# Side-chain swaps in a nanobody against a phage-related protein

The target is a phage-related protein, or possibly one domain of it: MKMPKPVEFRGSALDDLRSFPSDARREAGHQIDQVQNGHEPADWKPMPTVGKGVREIRIRDAGDAFRVIYVAKLGDTVYILHCFQKKTQKTAKGDLHLAEQRYRDLLKELGR

The starting nanobody, numbered sequentially like the target, is: QVQLVESGGGLVQPGGSLRLSCAASGFTFDDYAMSWVRQAPGEGFEWVSSINIFGYTVDGDSAKGRFTTSRDDAKNTLYLQMSNLQPEDTGVYYCATSKGLRGLANAQSWGQGTQVTVSS

A model of the two together, with the target as the first chain:
Amino acid sequence: MKMPKPVEFRGSALDDLRSFPSDARREAGHQIDQVQNGHEPADWKPMPTVGKGVREIRIRDAGDAFRVIYVAKLGDTVYILHCFQKKTQKTAKGDLHLAEQRYRDLLKELGR
Amino acid sequence: QVQLVESGGGLVQPGGSLRLSCAASGFTFDDYAMSWVRQAPGEGFEWVSSINIFGYTVDGDSAKGRFTTSRDDAKNTLYLQMSNLQPEDTGVYYCATSKGLRGLANAQSWGQGTQVTVSS
């Protein structure tokens, strides 16, 4: 069995994920584990507006929608850029902007 | 100092149940994934299960359907609830940590183990 990729949370993403309700937090842990092992999340979409290779894990819990924005193709590490609750049908512009900022900062740190 | 102390082992009859505990100290328990590993007499180590910091568990083939792994971060304790135990479950059970969120498979510390014996 191949060793799973390490995971790194950017900015406040770890604290934000820890603030999810317990069932949503556990499900996020499940999907992140899948990505660490080279598998795709059960429910995801590409996020090209945030950056190349960026994806969004989609989680539902008791009628609420939660999102985990990540990138895993920049090397041997899974980078979690932003975790948030989607409070309306429209995507919050602030959440997308924050993920984009963290993606750009990550690329600078990696020399890309 | 990181310390992991397993307890709850003992002698049980086939079909019985045991609940193992692993008391952790000397580190921030919430930041570490935890695993249960066992060693049968004369055998190598076998991975039993792992639980990540968000509570998601992955079970080895021997544990599926019979064992439940949980953690109580407020008590710095890892648990293994074992049911329908069989003689092949006999062995020493260890808990182990890995580094925080990086390299979940990298065990950093091990306990001294607790003996589980399933016999007659």

Every structure and every effect on binding described here comes from computation, not from experiment.

## Trial 1. D to N at position 31

Should D to N at position 31 be adopted, the target is predicted to be held more tightly. In the binder's CDR1, D31 forms a salt bridge with R18, on a target helix. N31 has a similar shape but no charge, and makes a hydrogen bond to the same arginine. That trade alone does not explain the gain. This variant becomes the reference, the best design so far, on which the next swap is made.

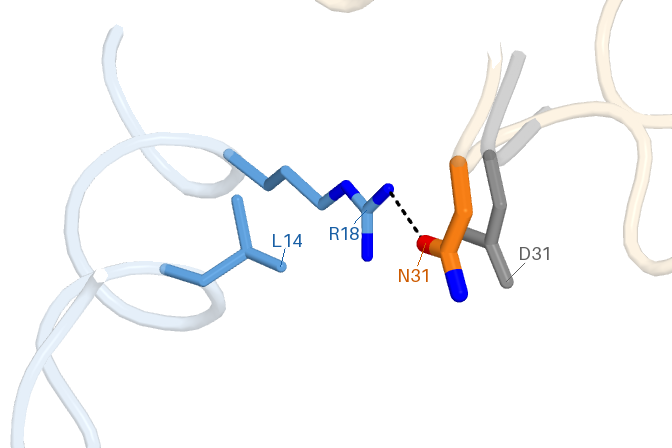
D to N at position 31 beside target L14 and R18, with the old side chain gray, the new one orange and the target's residues blue. Throughout, dashed lines are the polar contacts of just the one model drawn; only those that persist from model to model count as bonds in the text.

## Trial 2. A to L at position 105

The mutant with A to L at position 105 shows greatly diminished predicted binding. In the reference, CDR3 residue A105 rests against M1, at the start of the target chain. Leucine offers more hydrophobic surface, yet the model can no longer place the binder reliably. Its branched shape may fit poorly here. A105 stays.

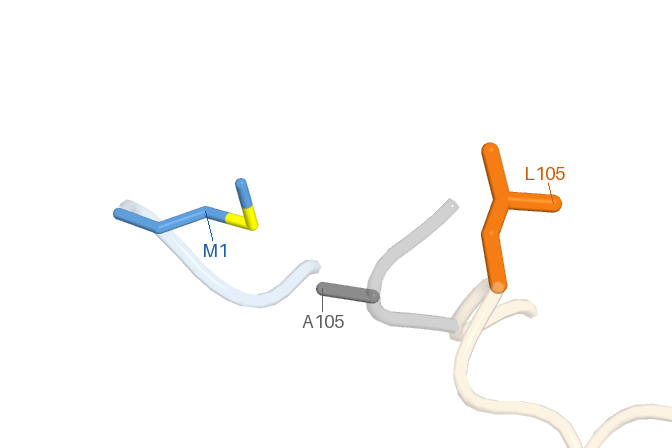
A to L at position 105 near target M1, with the variant laid onto the earlier design's pose.

## Trial 3. D to S at position 30

In this model, D to S at position 30 appears to leave the binder worse at binding the target. CDR1 residue 30 hydrogen-bonds to target R18 through its backbone both before and after the swap, so the contacts do not account for the loss. The reference keeps D30.

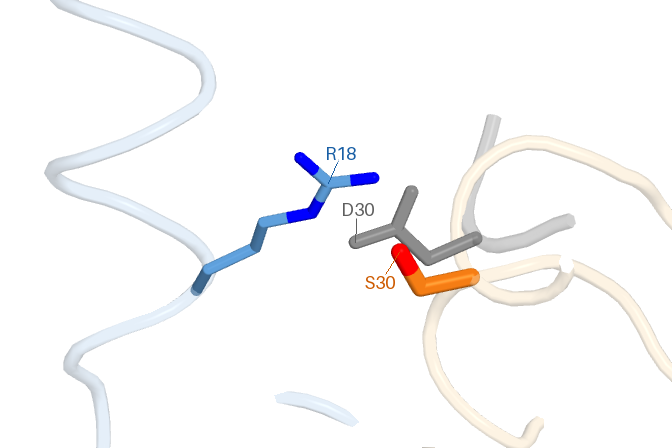
D to S at position 30, shown with target R18.

## Trial 4. G to D at position 55

With the reference as the baseline, G to D at position 55 raises predicted affinity. In CDR2, G55 makes a backbone hydrogen bond to target R26, whereas D55 only grazes R25 and R26. Elsewhere, binder D30 gains a salt bridge with target R18. The benefit may come from that bridge, or from placing a negative charge near two arginines. D55 is carried forward.

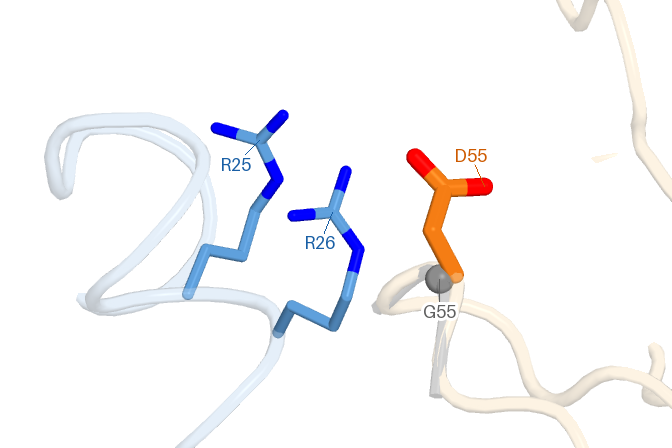
G to D at position 55, shown with target R25 and R26.

## Trial 5. Y to L at position 56

Should Y to L at position 56 be adopted, the target is expected to be held far more weakly. CDR2 residue Y56 lies against G29, H30 and D33 on a target helix and hydrogen-bonds to H30. Leucine has neither the flat ring nor the hydroxyl, and no dependable complex emerges. Hydrophobic bulk alone seems insufficient, and Y56 remains.

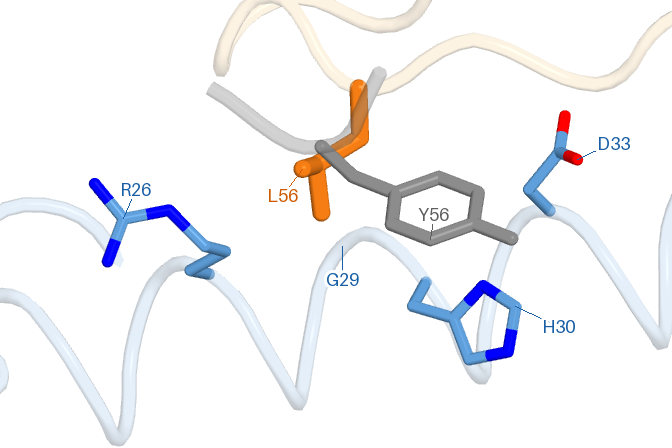
Y to L at position 56, with target R26, G29, H30 and D33.

## Trial 6. G to V at position 100

For the mutant with G to V at position 100, computed binding is sharply diminished. G100, in CDR3, just brushes target P4, while valine packs against it. The fuller contact evidently does not pay. The loop may need glycine's small size or its freedom to adopt unusual backbone angles. The swap is dropped.

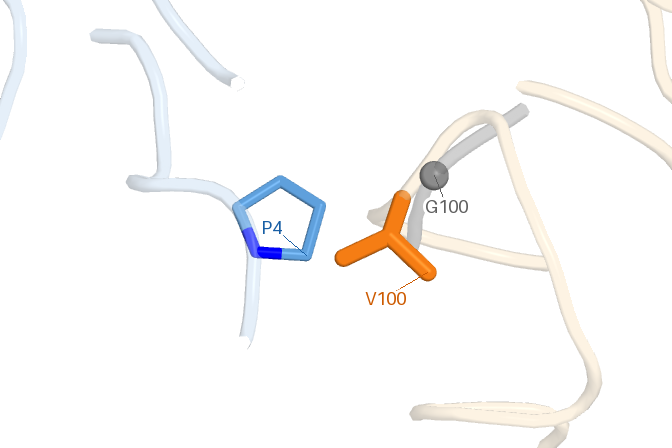
G to V at position 100, shown with target P4.

## Trial 7. N to S at position 31

In this model, N to S at position 31 appears to leave the binder about as good at binding as before. The hydrogen bond from N31 to target R18 disappears, and the shorter serine finds no consistent partner. That bond therefore seems dispensable, which suggests that the gain in trial 1 owes more to removing aspartate than to adding asparagine. The reference retains N31.

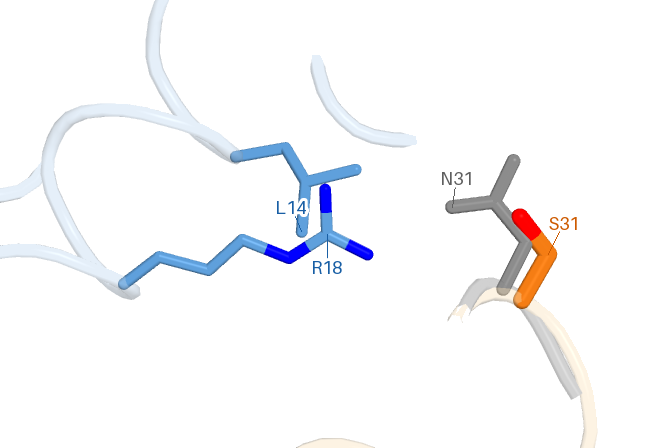
N to S at position 31, with target L14 and R18.

## Trial 8. D to W at position 30 and Y to H at position 56

Against the reference, D to W at position 30 together with Y to H at position 56 lowers predicted affinity steeply. Tryptophan cannot reproduce the salt bridge from D30 to target R18. Histidine keeps a ring at position 56, but a smaller one that may not span target G29, H30 and D33. The binder's placement becomes uncertain, and the loss cannot be assigned to either swap. Neither is kept.

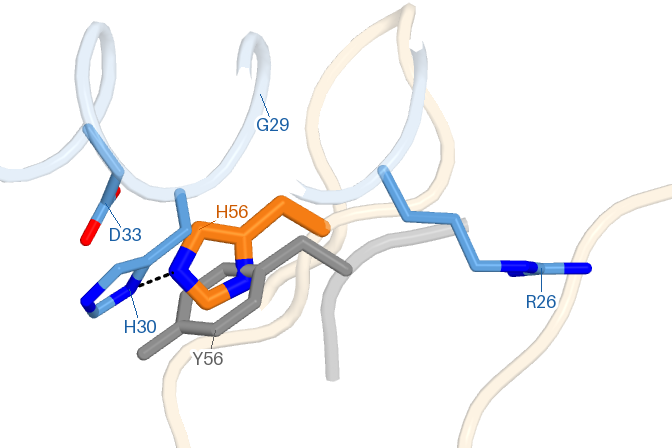
Y to H at position 56, with target R26, G29, H30 and D33.

## Trial 9. Y to E at position 56

Should Y to E at position 56 be adopted, the predicted hold on the target will be much weaker. Glutamate can accept hydrogen bonds, but it lacks the ring that Y56 lays across the target helix, and it would bring a negative charge close to target D33. Either could explain why the model settles on no clear arrangement. Y56 stays.

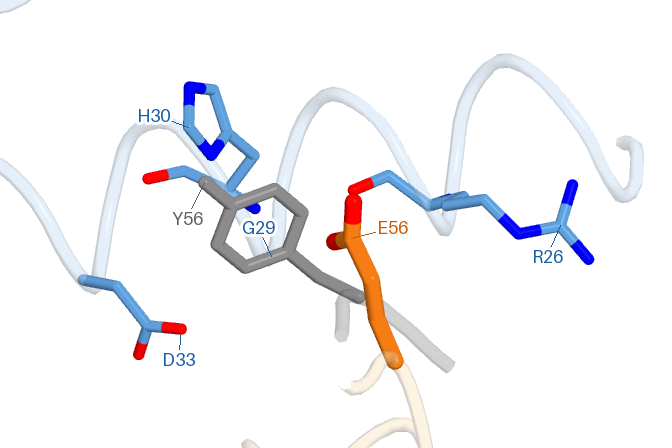
Y to E at position 56, with target R26, G29, H30 and D33.

## Trial 10. Y to G at position 56 and L to F at position 101

The double mutant, Y to G at position 56 with L to F at position 101, has greatly diminished modelled binding. Both original residues lean on target D33, Y56 from CDR2 and L101 from CDR3. Glycine removes one side chain while phenylalanine enlarges the other, and no trustworthy pose results. Losing tyrosine could be enough, so this says little about F101 itself. Both swaps are discarded.

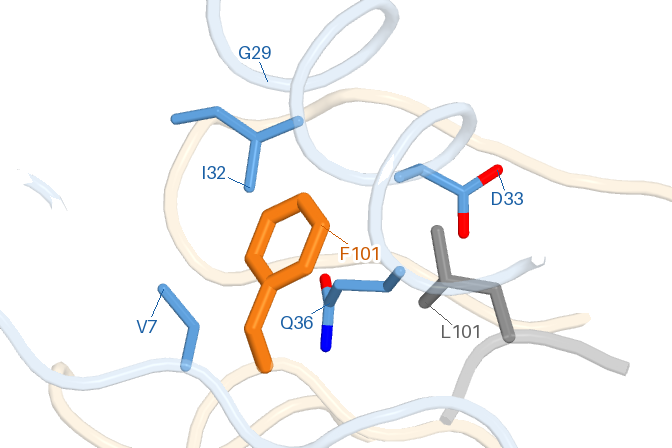
L to F at position 101 among target V7, G29, I32, D33 and Q36, with the variant laid onto the earlier design's pose.

## Trial 11. Y to K at position 56 and N to K at position 106

In this model, Y to K at position 56 plus N to K at position 106 appears to leave the binder far worse at binding. In the reference, Y56 covers the target helix and CDR3 residue N106 packs against target M3. Lysine at 56 could in principle pair with target D33, but the variant cannot be positioned with confidence. The two effects are inseparable here, and the reference is unchanged.

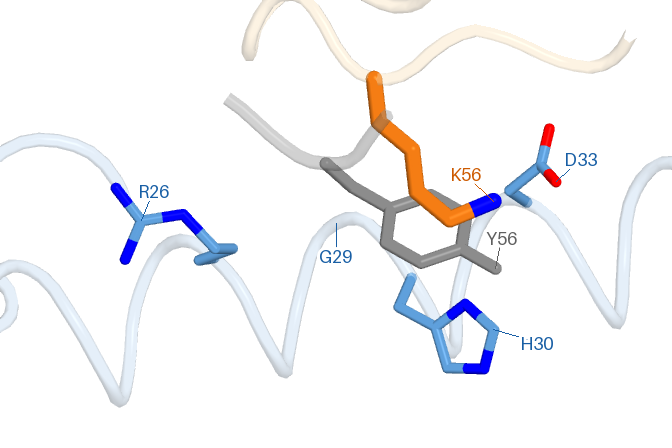
Y to K at position 56, with target R26, G29, H30 and D33.

## Trial 12. D to S at position 30

Measured against the current reference in the model, D to S at position 30 raises predicted affinity. S30 keeps the backbone hydrogen bond to target R18 but gives up the salt bridge, so the contacts do not explain the gain. The same swap is unfavorable in trial 3, where the binder lacks D55. Its effect may depend on that background, or partly reflect variation between predictions. Either way, the bridge looks unnecessary, and S30 joins the reference.

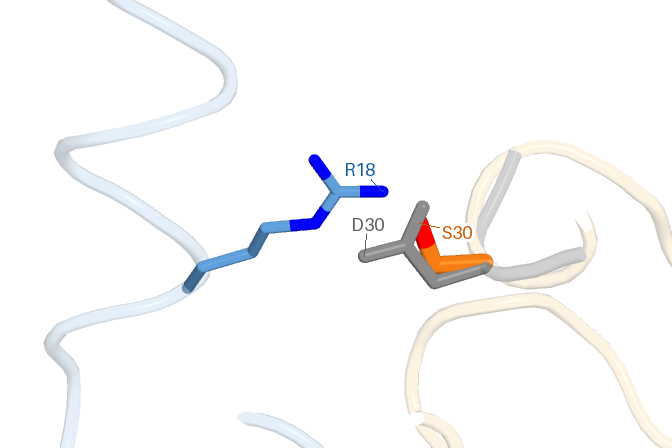
D to S at position 30, next to target R18.

## Trial 13. A to E at position 105 and N to G at position 106

Should A to E at position 105 and N to G at position 106 both be adopted, the target is predicted to be held more tightly. E105 still packs against target M1 and adds a hydrogen bond to its backbone, which neither alanine nor leucine can make with its side chain. G106 retains only a light touch on target M3, but may give the loop room to adjust. Neither swap can be credited alone, and both are carried forward.

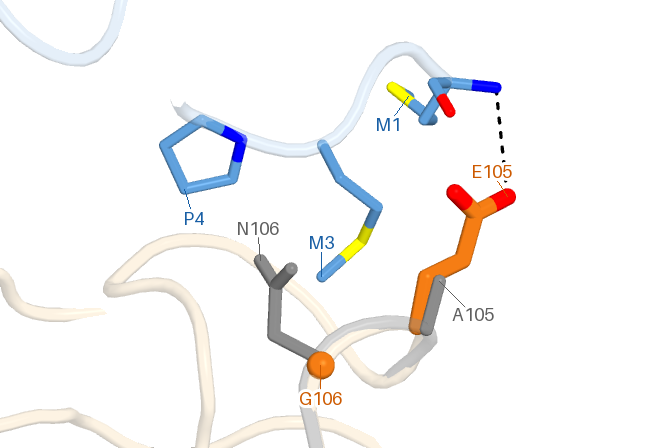
A to E at position 105 and N to G at position 106, with target M1, M3 and P4.

## Trial 14. N to S at position 52

In the mutant with N to S at position 52, predicted binding is strongly diminished. CDR2 residue N52 hydrogen-bonds to the backbone of target G29, where the absence of a side chain leaves the helix accessible. Serine is also polar but may be too short to reach, and the model finds no convincing way to seat the binder. N52 stays.

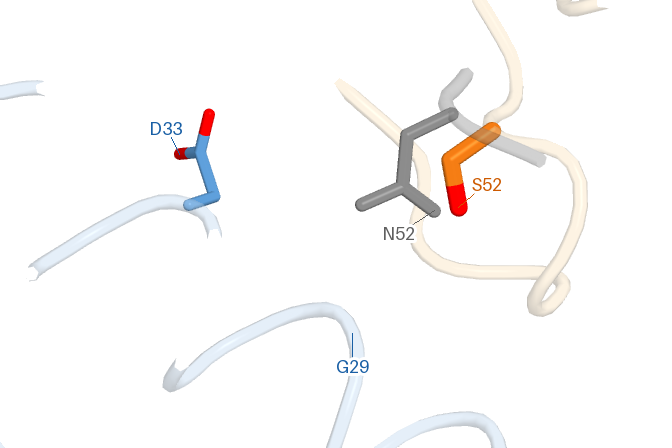
N to S at position 52, with target G29 and D33.

## Trial 15. G to D at position 100

In this model, G to D at position 100 appears to leave the binder much worse at binding. G100 skims target M3 and P4, whereas aspartate makes no lasting contact. With a hydrophobic and a charged replacement both faring badly, the likelier requirement is glycine's compactness or flexibility. G100 is retained.

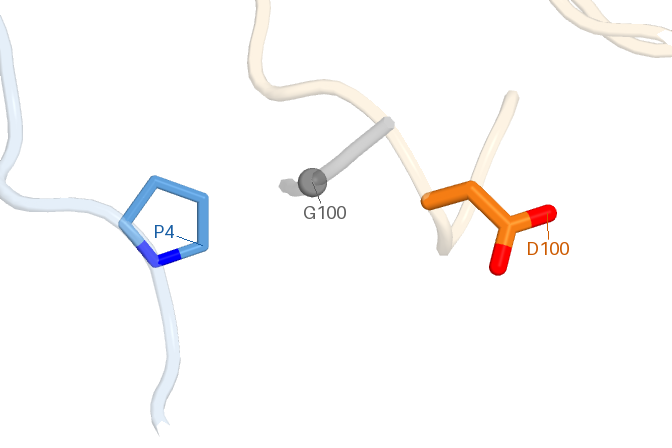
G to D at position 100, shown with target P4.

## Trial 16. I to D at position 53

Relative to the reference, I to D at position 53 lowers expected affinity greatly. I53, in CDR2, has only glancing contact with target L14 and R18. Aspartate might pair with the arginine, yet the pose becomes unreliable. Such light contacts hardly explain so large a loss. A charge may be costly beside L14, or isoleucine may help shape its own loop. The swap is set aside.

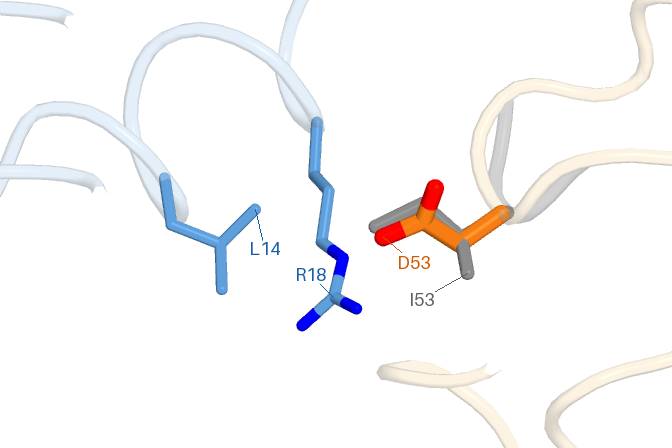
I to D at position 53, with target L14 and R18.

## Trial 17. Y to W at position 56

Should Y to W at position 56 be adopted, the modelled grip on the target will be far weaker. Tryptophan still lies against target G29, H30 and D33, but the hydrogen bond to H30 is gone. Taken with the other replacements, this suggests that the site needs both the shape of tyrosine's ring and its hydroxyl. Y56 remains.

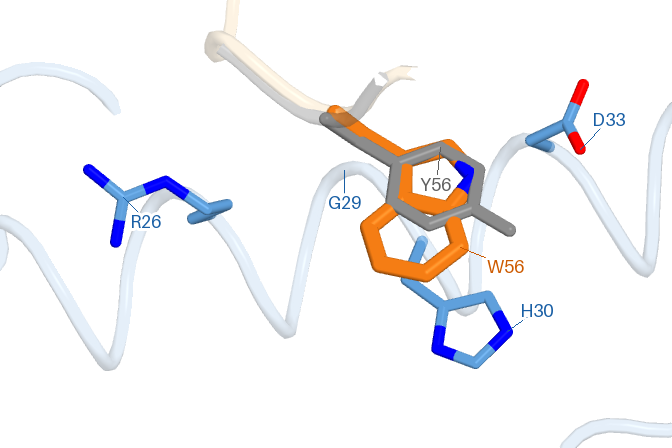
Y to W at position 56, with target R26, G29, H30 and D33.

## Trial 18. L to R at position 101

The mutant with L to R at position 101 has markedly diminished computed binding. L101 packs against target D33, so arginine might seem a natural salt-bridge partner. Instead, R101 loses that contact and only brushes target P6. The position may suit a compact nonpolar side chain better than a long charged one. L101 stays.

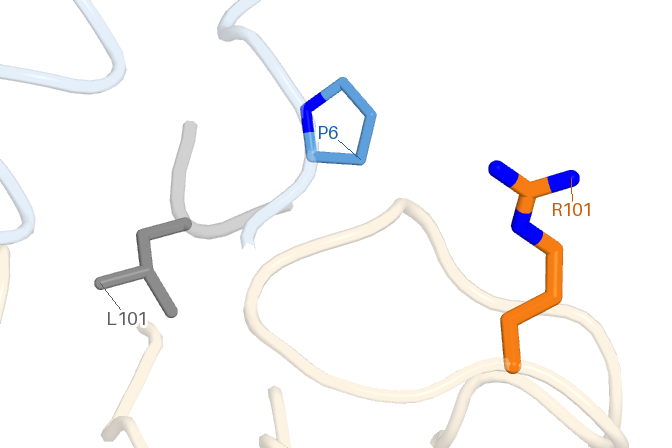
L to R at position 101 near target P6, with the old binder laid onto the new pose.

## The resulting design

The best design overall is the reference from trial 13: QVQLVESGGGLVQPGGSLRLSCAASGFTFSNYAMSWVRQAPGEGFEWVSSINIFDYTVDGDSAKGRFTTSRDDAKNTLYLQMSNLQPEDTGVYYCATSKGLRGLEGAQSWGQGTQVTVSS

It carries S30, N31, D55, E105 and G106 in place of the starting residues. Its interface is modelled with confidence, and its predicted binding is far better than that of the starting nanobody.

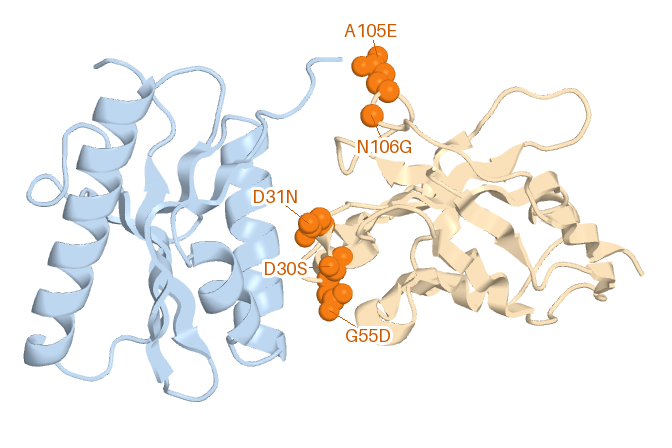
The whole final complex, with the target pale blue, the binder pale orange and the side chains that differ from the start as orange spheres.

## What this target wants from a binder

The predictions favor an interface centered on CDR2. Binder N52 reaches the backbone of target G29, and Y56 supplies a flat ring over target G29, H30 and D33 plus a hydrogen bond to H30. Binder F54 nestles against target F9, L14, L17, R25 and G29, which suggests a need for a large nonpolar group, although no trial varies it. Aspartate is favored at binder position 55, near target R25, and in the final model its backbone bonds to target R26.

Facing target R18, the predictions favor small neutral polar residues at binder positions 30 and 31, though serine at 30 helps only with D55 present. In CDR3, they favor glycine at 100, leucine at 101 against target D33, and E105 with G106, as a pair, beside target M1 and M3. Binder R102, also untested, forms a salt bridge with target D33.

The changes predicted to cost most are replacing binder Y56, shortening N52, giving position 100 a side chain, putting leucine at 105, and introducing aspartate at 53 or arginine at 101. An opposite charge nearby on the target is not, in these models, reason enough to add a charged residue.